The target is a DNA-binding ferritin-like protein (Dps family) from Actinomycetes.

Target sequence: MSALIEKVVGDIGEKKRWQQYRARVRELPPGHRTAVEALERYLLRRGAITEGGVLVDLHEELVGTFEQAASRGTPIGEVVGADPVRFAEVLLGGYAAGEWIAGERQRLVAAFAAAQAQDGAAS

Starting nanobody, numbered sequentially: QVQLQESGGGLVQTGGSLRLSCKASGRSFGLYTMAWSRQAPGKQREFVASINGVSDVTYYSGSVKGRFTVSRDNAKETVYLQMNDLKPEDSAVYYCAAVRLLIATRDLSDFKYWGRGTQVTVSS

In silico complex, binder last:
Amino acid sequence: MSALIEKVVGDIGEKKRWQQYRARVRELPPGHRTAVEALERYLLRRGAITEGGVLVDLHEELVGTFEQAASRGTPIGEVVGADPVRFAEVLLGGYAAGEWIAGERQRLVAAFAAAQAQDGAAS
Amino acid sequence: QVQLQESGGGLVQTGGSLRLSCKASGRSFGLYTMAWSRQAPGKQREFVASINGVSDVTYYSGSVKGRFTVSRDNAKETVYLQMNDLKPEDSAVYYCAAVRLLIATRDLSDFKYWGRGTQVTVSS
Repeated sequence: MSALIEKVVGDIGEKKRWQQYRARVRELPPGHRTAVEALERYLLRRGAITEGGVLVDLHEELVGTFEQAASRGTPIGEVVGADPVRFAEVLLGGYAAGEWIAGERQRLVAAFAAAQAQDGAAS
Repeated sequence: QVQLQESGGGLVQTGGSLRLSCKASGRSFGLYTMAWSRQAPGKQREFVASINGVSDVTYYSGSVKGRFTVSRDNAKETVYLQMNDLKPEDSAVYYCAAVRLLIATRDLSDFKYWGRGTQVTVSS
């Protein structure tokens, strides 16, 4: 599988879980399989998850979601809604270190407030 | 683990409006499907509306469709029920519910976490 997966999914347990996830995707009905594969491609190339366990957790929940949708007869459009990119980003936000990114943004804002105070004091 | 707290219930006249809120506490609120149900005296608890946090897909019972609107604010970890054109038949205890589920559902048996409820009374 891709170099991205190999860089993130490193230990034997995570690799085994990933292979099991891939097998579950292959067993989905064709439309559901296509949807999961498209979301997987987006999420992997998005690159926000750097921990293999978190990456596998997310994809296991993703395939489980489409398995439930198939079992319940839920159309793919009612699973992802009108905006599959938004669906992927919200899902990612629940797993990725969005709190980490928010922390970095807050630090940047605070640093500029401090810099502006220093600039005002020097003028 | 999720805790839910409803507010905004009260007494309103027929034709009036009311907005319920449900504050959720727990991580990953955006990954939860949230729902409203209601139970009137002597009746079974019934599904009112649900909204999925990831897809924004909503479902409504036929009895409230067009009059009620479910919405959510993920930043505030809150789900809302805007109830317009209220009727005496809408009088009930309204319950907020949550489940970690990436698809919307109208099956109340899917929901794992429930609030204590808030009373809505619609007078003639």

Nothing here has been made or tested; all structures and binding effects are computed predictions.

The binder's S55 (CDR2) rests against target V80, and its D110 (CDR3) forms a salt bridge with target R72. Should S55G/D110I be a priority to make? No, predicted binding falls. G55 has no lasting contact, I110 only grazes R72, and binder D56 loses its salt bridge to target R86. Losing these charge pairs probably hurts.

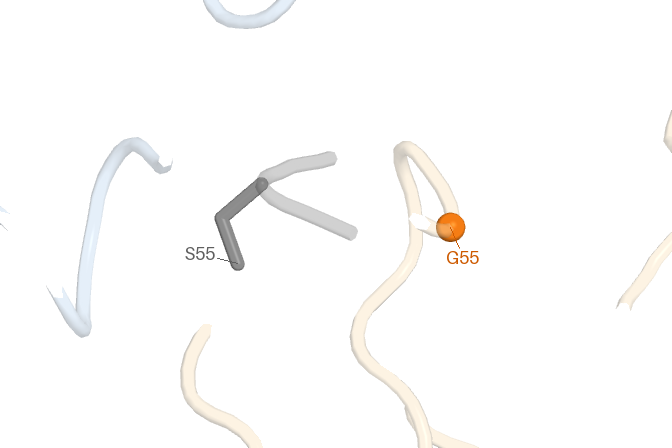
S55G, with no target residue near enough to draw; close-ups show old side chains in gray, new in orange and target residues in blue. The close-ups each come from a single predicted structure, whose polar contacts are dashed; the discussion ignores those that don't recur across predictions.

Y59 in CDR2 hydrogen-bonds to target E78, while D110 pairs with target R72. Would Y59H/D110Q be an upgrade? No, a predicted downgrade. The shorter H59 loses its hold, and neutral Q110 hydrogen-bonds to R72 without pairing charges. Either could be responsible.

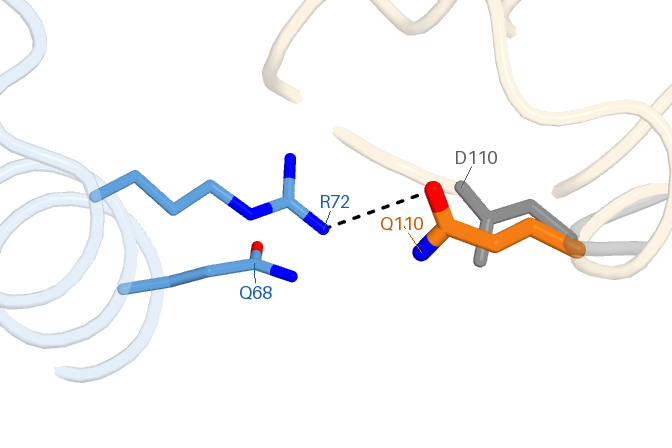
D110Q with target Q68 and R72.

L31 in CDR1 lies against target L91, G94 and Y95, and S55 against target V80. Might L31G/S55T bind more poorly? Yes, far poorer binding is expected. No reliable pose emerges, though removing leucine from a hydrophobic patch is a plausible cause.

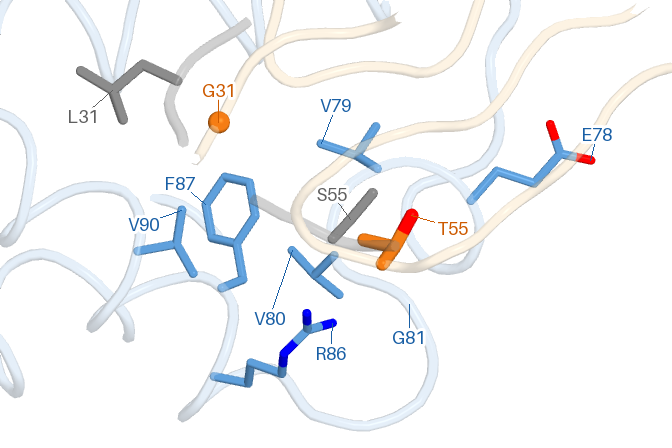
L31G/S55T with target E78 to G81, R86, F87 and V90.

In CDR2, G53 grazes target R86 and V90, and V57 leans on target E78. Is G53D/V57G worth prioritizing? No, modelled binding drops. D53 bonds to R86 through its backbone, but binder V54 and D56 lose their polar links to that arginine, S55 leaves target V80, and G57 holds nothing. The losses seem to outweigh the gain.

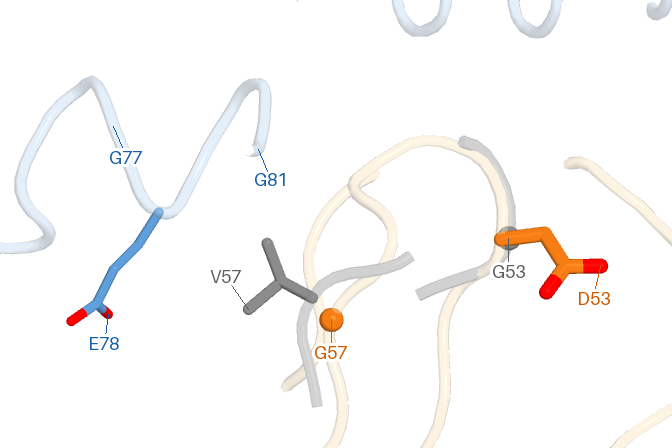
G53D/V57G with target G77, E78 and G81.

S28 in CDR1 hydrogen-bonds to the backbone of target G94, and D56 in CDR2 pairs with target R86. Suppose someone swaps in S28T/D56T: is that an upgrade? Yes, a predicted upgrade, and this becomes the parent. T28 rests on G94 and T56 only brushes R86, but binder G53 gains a backbone bond to R86, and S55 bonds to target V79's backbone. A resettled CDR2 may repay the lost salt bridge.

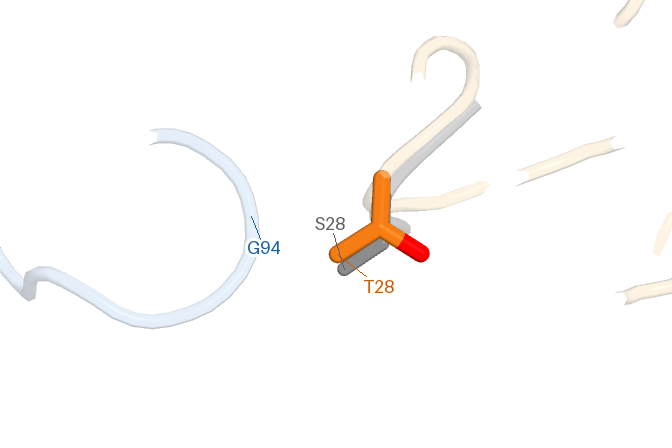
S28T with target G94.

V54 in CDR2 touches target F87 and V90 and bonds through its backbone to target R86. Might V54A weaken binding? No, it is predicted to bind better, and the mutation is kept. A54 retains those contacts and also packs against R86. Binder G53 and S55 lose their holds, but T56 now meets R86 and bonds to target V80's backbone, while L102 reaches target F87. The smaller side chain probably lets the loop sit closer.

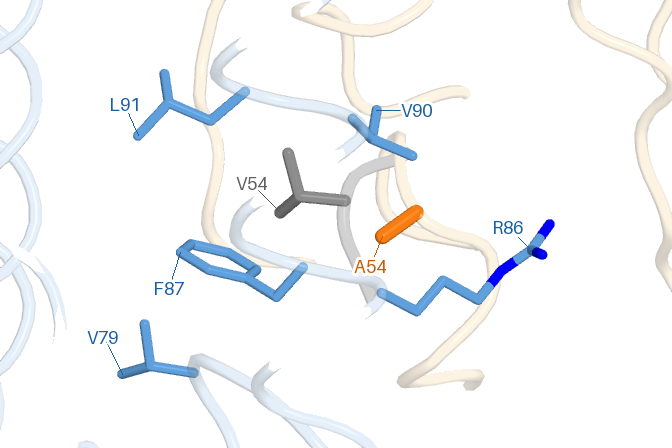
V54A with target R86, F87 and V90.

I103 in CDR3 lies along target helix residues T65, Q68 and A69. Should I103V be prioritized? No, computed binding falls. V103 touches only target V79, and is apparently too short to cover the helix.

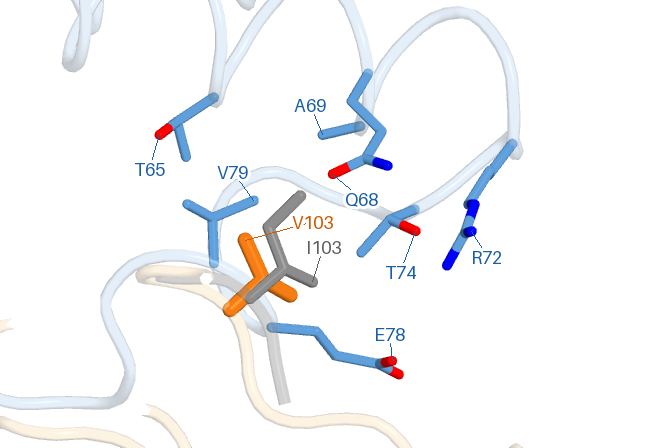
I103V with target T65, Q68, A69 and V79.

G53 now skims only target V90, and V57 rests on target E78. Would G53T/V57I improve on the parent? No, the model makes it a downgrade. T53 grazes target F87 and V90, I57 adds target G81, and binder N52 bonds to target V79's backbone. These added contacts do not explain the decline.

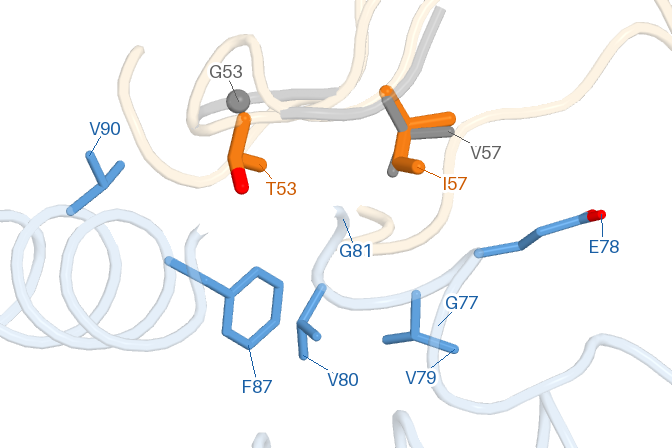
G53T/V57I with target E78, G81, F87 and V90.

R100 in CDR3 forms a salt bridge with target E61 and a hydrogen bond with target Y95. Might R100E bind less well? Yes, poorer binding is expected. E100 keeps neither partner, and its negative charge probably repels E61.

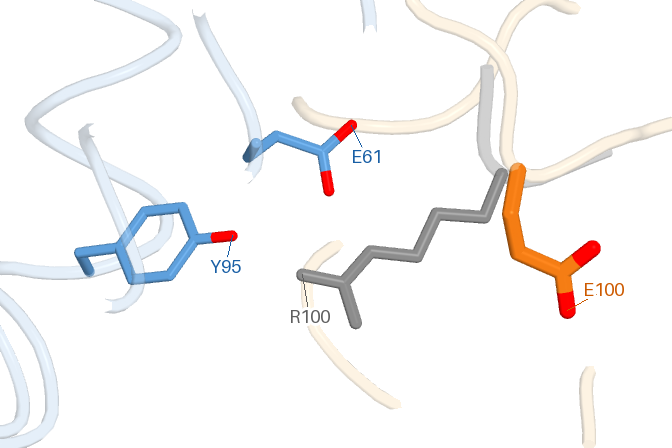
R100E with target E61 and Y95.

G30 in CDR1 brushes target V90, while T56 bonds to target V80's backbone and touches target R86. Does G30F/T56P deserve priority? No, predicted binding falls sharply. F30 meets target V90 and G93, but P56, unable to donate a hydrogen bond, only grazes R86. Binder S55 gains hydrogen bonds, yet A54 stops packing against R86 and L102 leaves target F87, suggesting a disturbed fit.

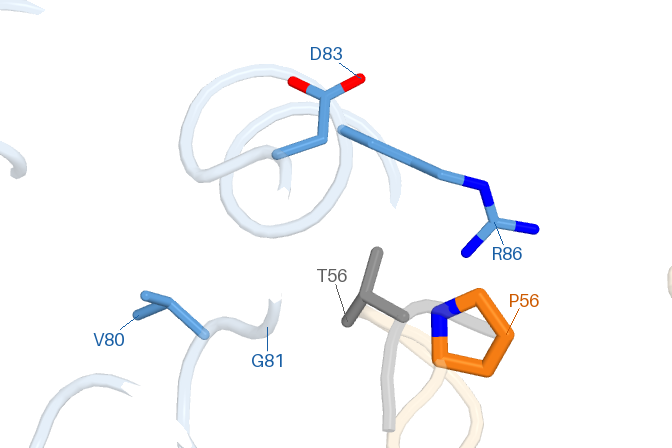
T56P with target V80, D83 and R86.

G53 skims target V90, and R100 holds target E61 and Y95. Would swapping in G53M/R100Y be an upgrade? No, a large predicted downgrade. M53 covers target F87, V90 and L91, and Y100 hydrogen-bonds to E61, but the salt bridge and Y95 bond vanish. Binder L31, A54 and L102 each shed a contact. Both lost charge and added bulk may contribute.

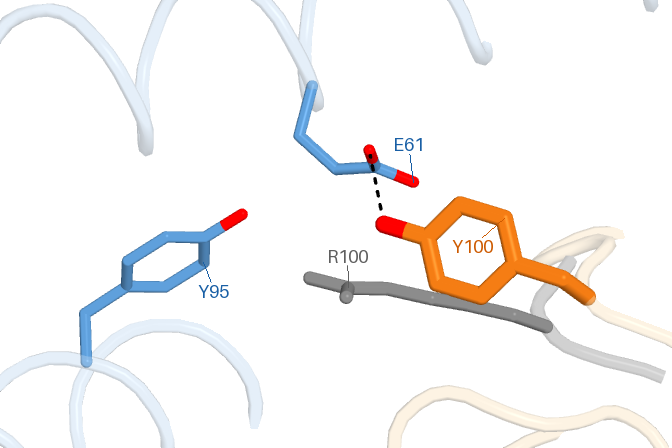
R100Y with target E61 and Y95.

In CDR3, I103 touches target T65, Q68 and A69, while D107 has no stable partner. Might I103M/D107E bind more poorly? No, better binding is expected, and both mutations enter the parent. M103 keeps those contacts and adds target R72 and V79, while E107 stays unengaged. Methionine's flexible reach is the likelier reason, though it is not tested alone.

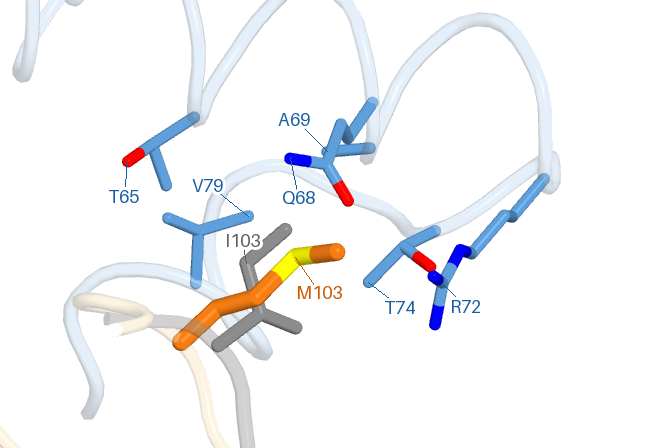
I103M with target T65, Q68, A69, R72 and V79.

In CDR2, N52 grazes target V79 and F87, and A54 nestles against target R86, F87 and V90. Should N52L/A54W be prioritized? No, predicted binding drops steeply. The model finds no trustworthy pose, perhaps because tryptophan cannot fit where alanine sits.

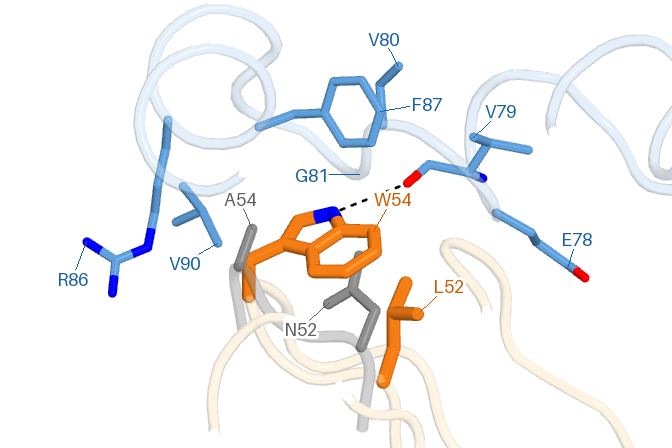
N52L/A54W with target V79, R86, F87 and V90.

Besides packing there, A54 bonds through its backbone to target R86. Would A54L alone be an upgrade? No, it is a major downgrade in the prediction. L54 still touches target F87 and V90 but loses R86 entirely. With alanine ahead of valine and leucine far behind, space here appears tight.

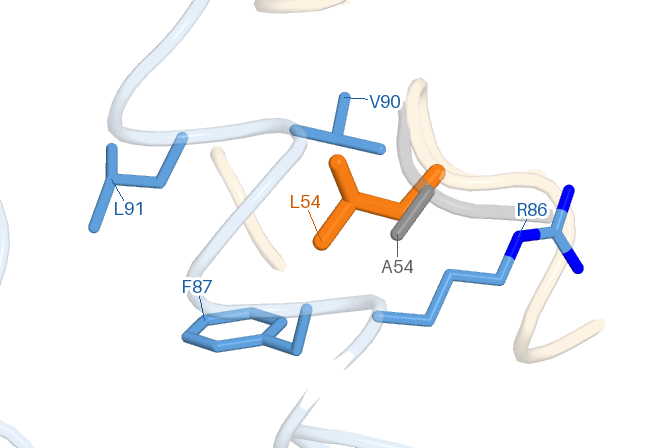
A54L with target R86, F87, V90 and L91.

L31 spans target L91, G94 and Y95. Might L31I bind more weakly? Yes, weaker binding is expected. I31 retains only L91. The two side chains are equal in size, so isoleucine's branching near the backbone probably suits this patch less well.

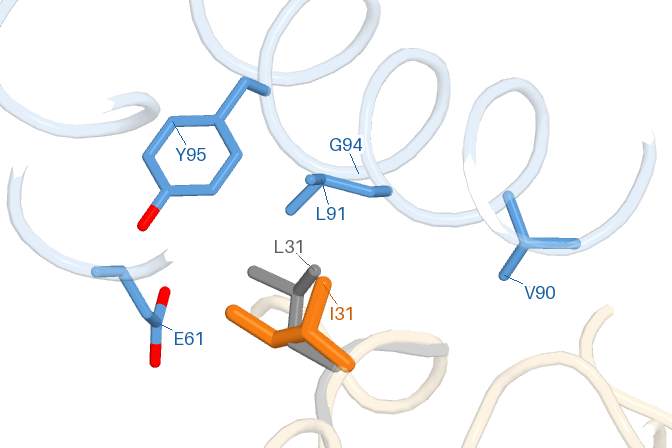
L31I with target L91, G94 and Y95.

In CDR3, L102 contacts target E61, T65, F87 and L91, while M103 covers target T65, Q68, A69, R72 and V79. Is L102K/M103I one to prioritize? No, computed binding falls a long way. No dependable pose results. Earlier parents tolerate I103, so suspicion falls on placing a charged lysine against hydrophobic F87 and L91.

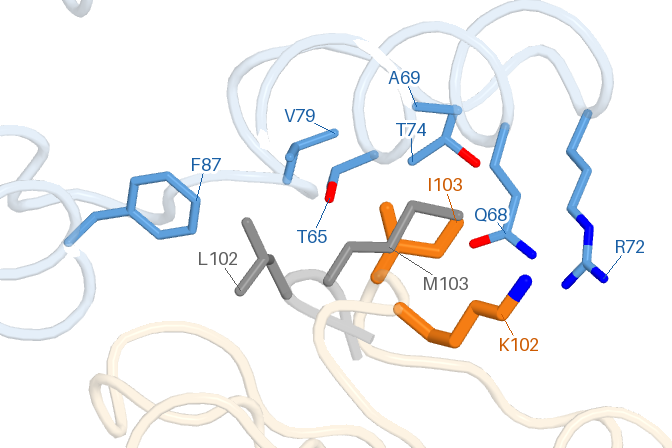
L102K/M103I with target T65, Q68, A69 and F87.

N52 brushes target V79 and F87, while T56 bonds to target V80's backbone and rests on target D83 and R86. Suppose N52S/T56V goes in: is that an upgrade? No, a predicted downgrade. S52 loses contact and V56 only skims R86, although binder S55 picks up V79 and V80. Valine resembles threonine in shape but lacks its hydroxyl, which may account for the loss.

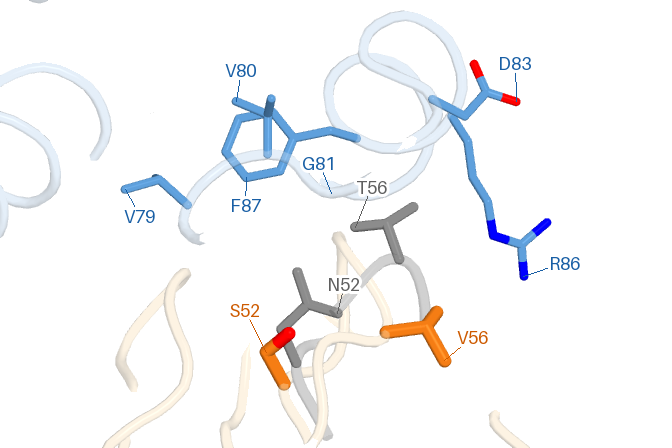
N52S/T56V with target V79, V80, D83 and R86.

The best design carries S28T/V54A/D56T/I103M/D107E. It has a confidently modelled interface and is predicted to bind far better than the starting nanobody.

Final sequence: QVQLQESGGGLVQTGGSLRLSCKASGRTFGLYTMAWSRQAPGKQREFVASINGASTVTYYSGSVKGRFTVSRDNAKETVYLQMNDLKPEDSAVYYCAAVRLLMATRELSDFKYWGRGTQVTVSS

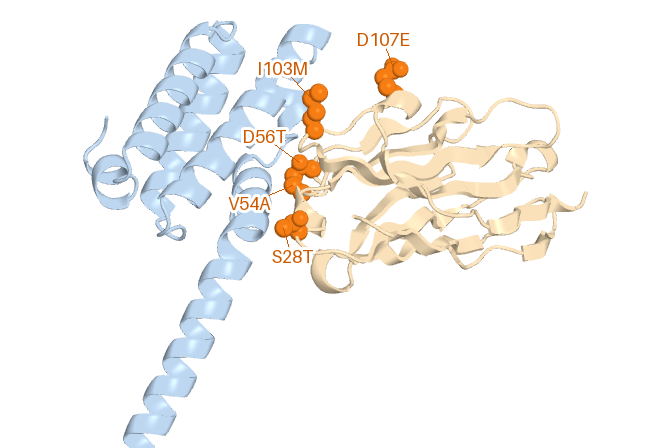
The final complex, with the target pale blue, the binder pale orange and side chains that differ from the start as orange spheres.

Against this target, the predictions favor well-fitted hydrophobic side chains flanked by complementary charges. Binder positions 31 and 102 suit leucine, covering the target patch formed by F87, L91, G94 and Y95. Position 103 suits a long, flexible side chain such as methionine along the T65 to R72 helix, while position 54 needs a small one beside target R86, F87 and V90. Binder R100 supplies the positive charge for target E61.

On evidence from paired mutations only, the predictions also favor binder D110 opposite target R72, V57 and Y59 at target E78, threonine at 28 and 56, and glycine at 53. They argue against bulk at 54, a shortened side chain at 103, isoleucine at 31, negative charge at 100 and, less certainly, lysine at 102 or proline at 56.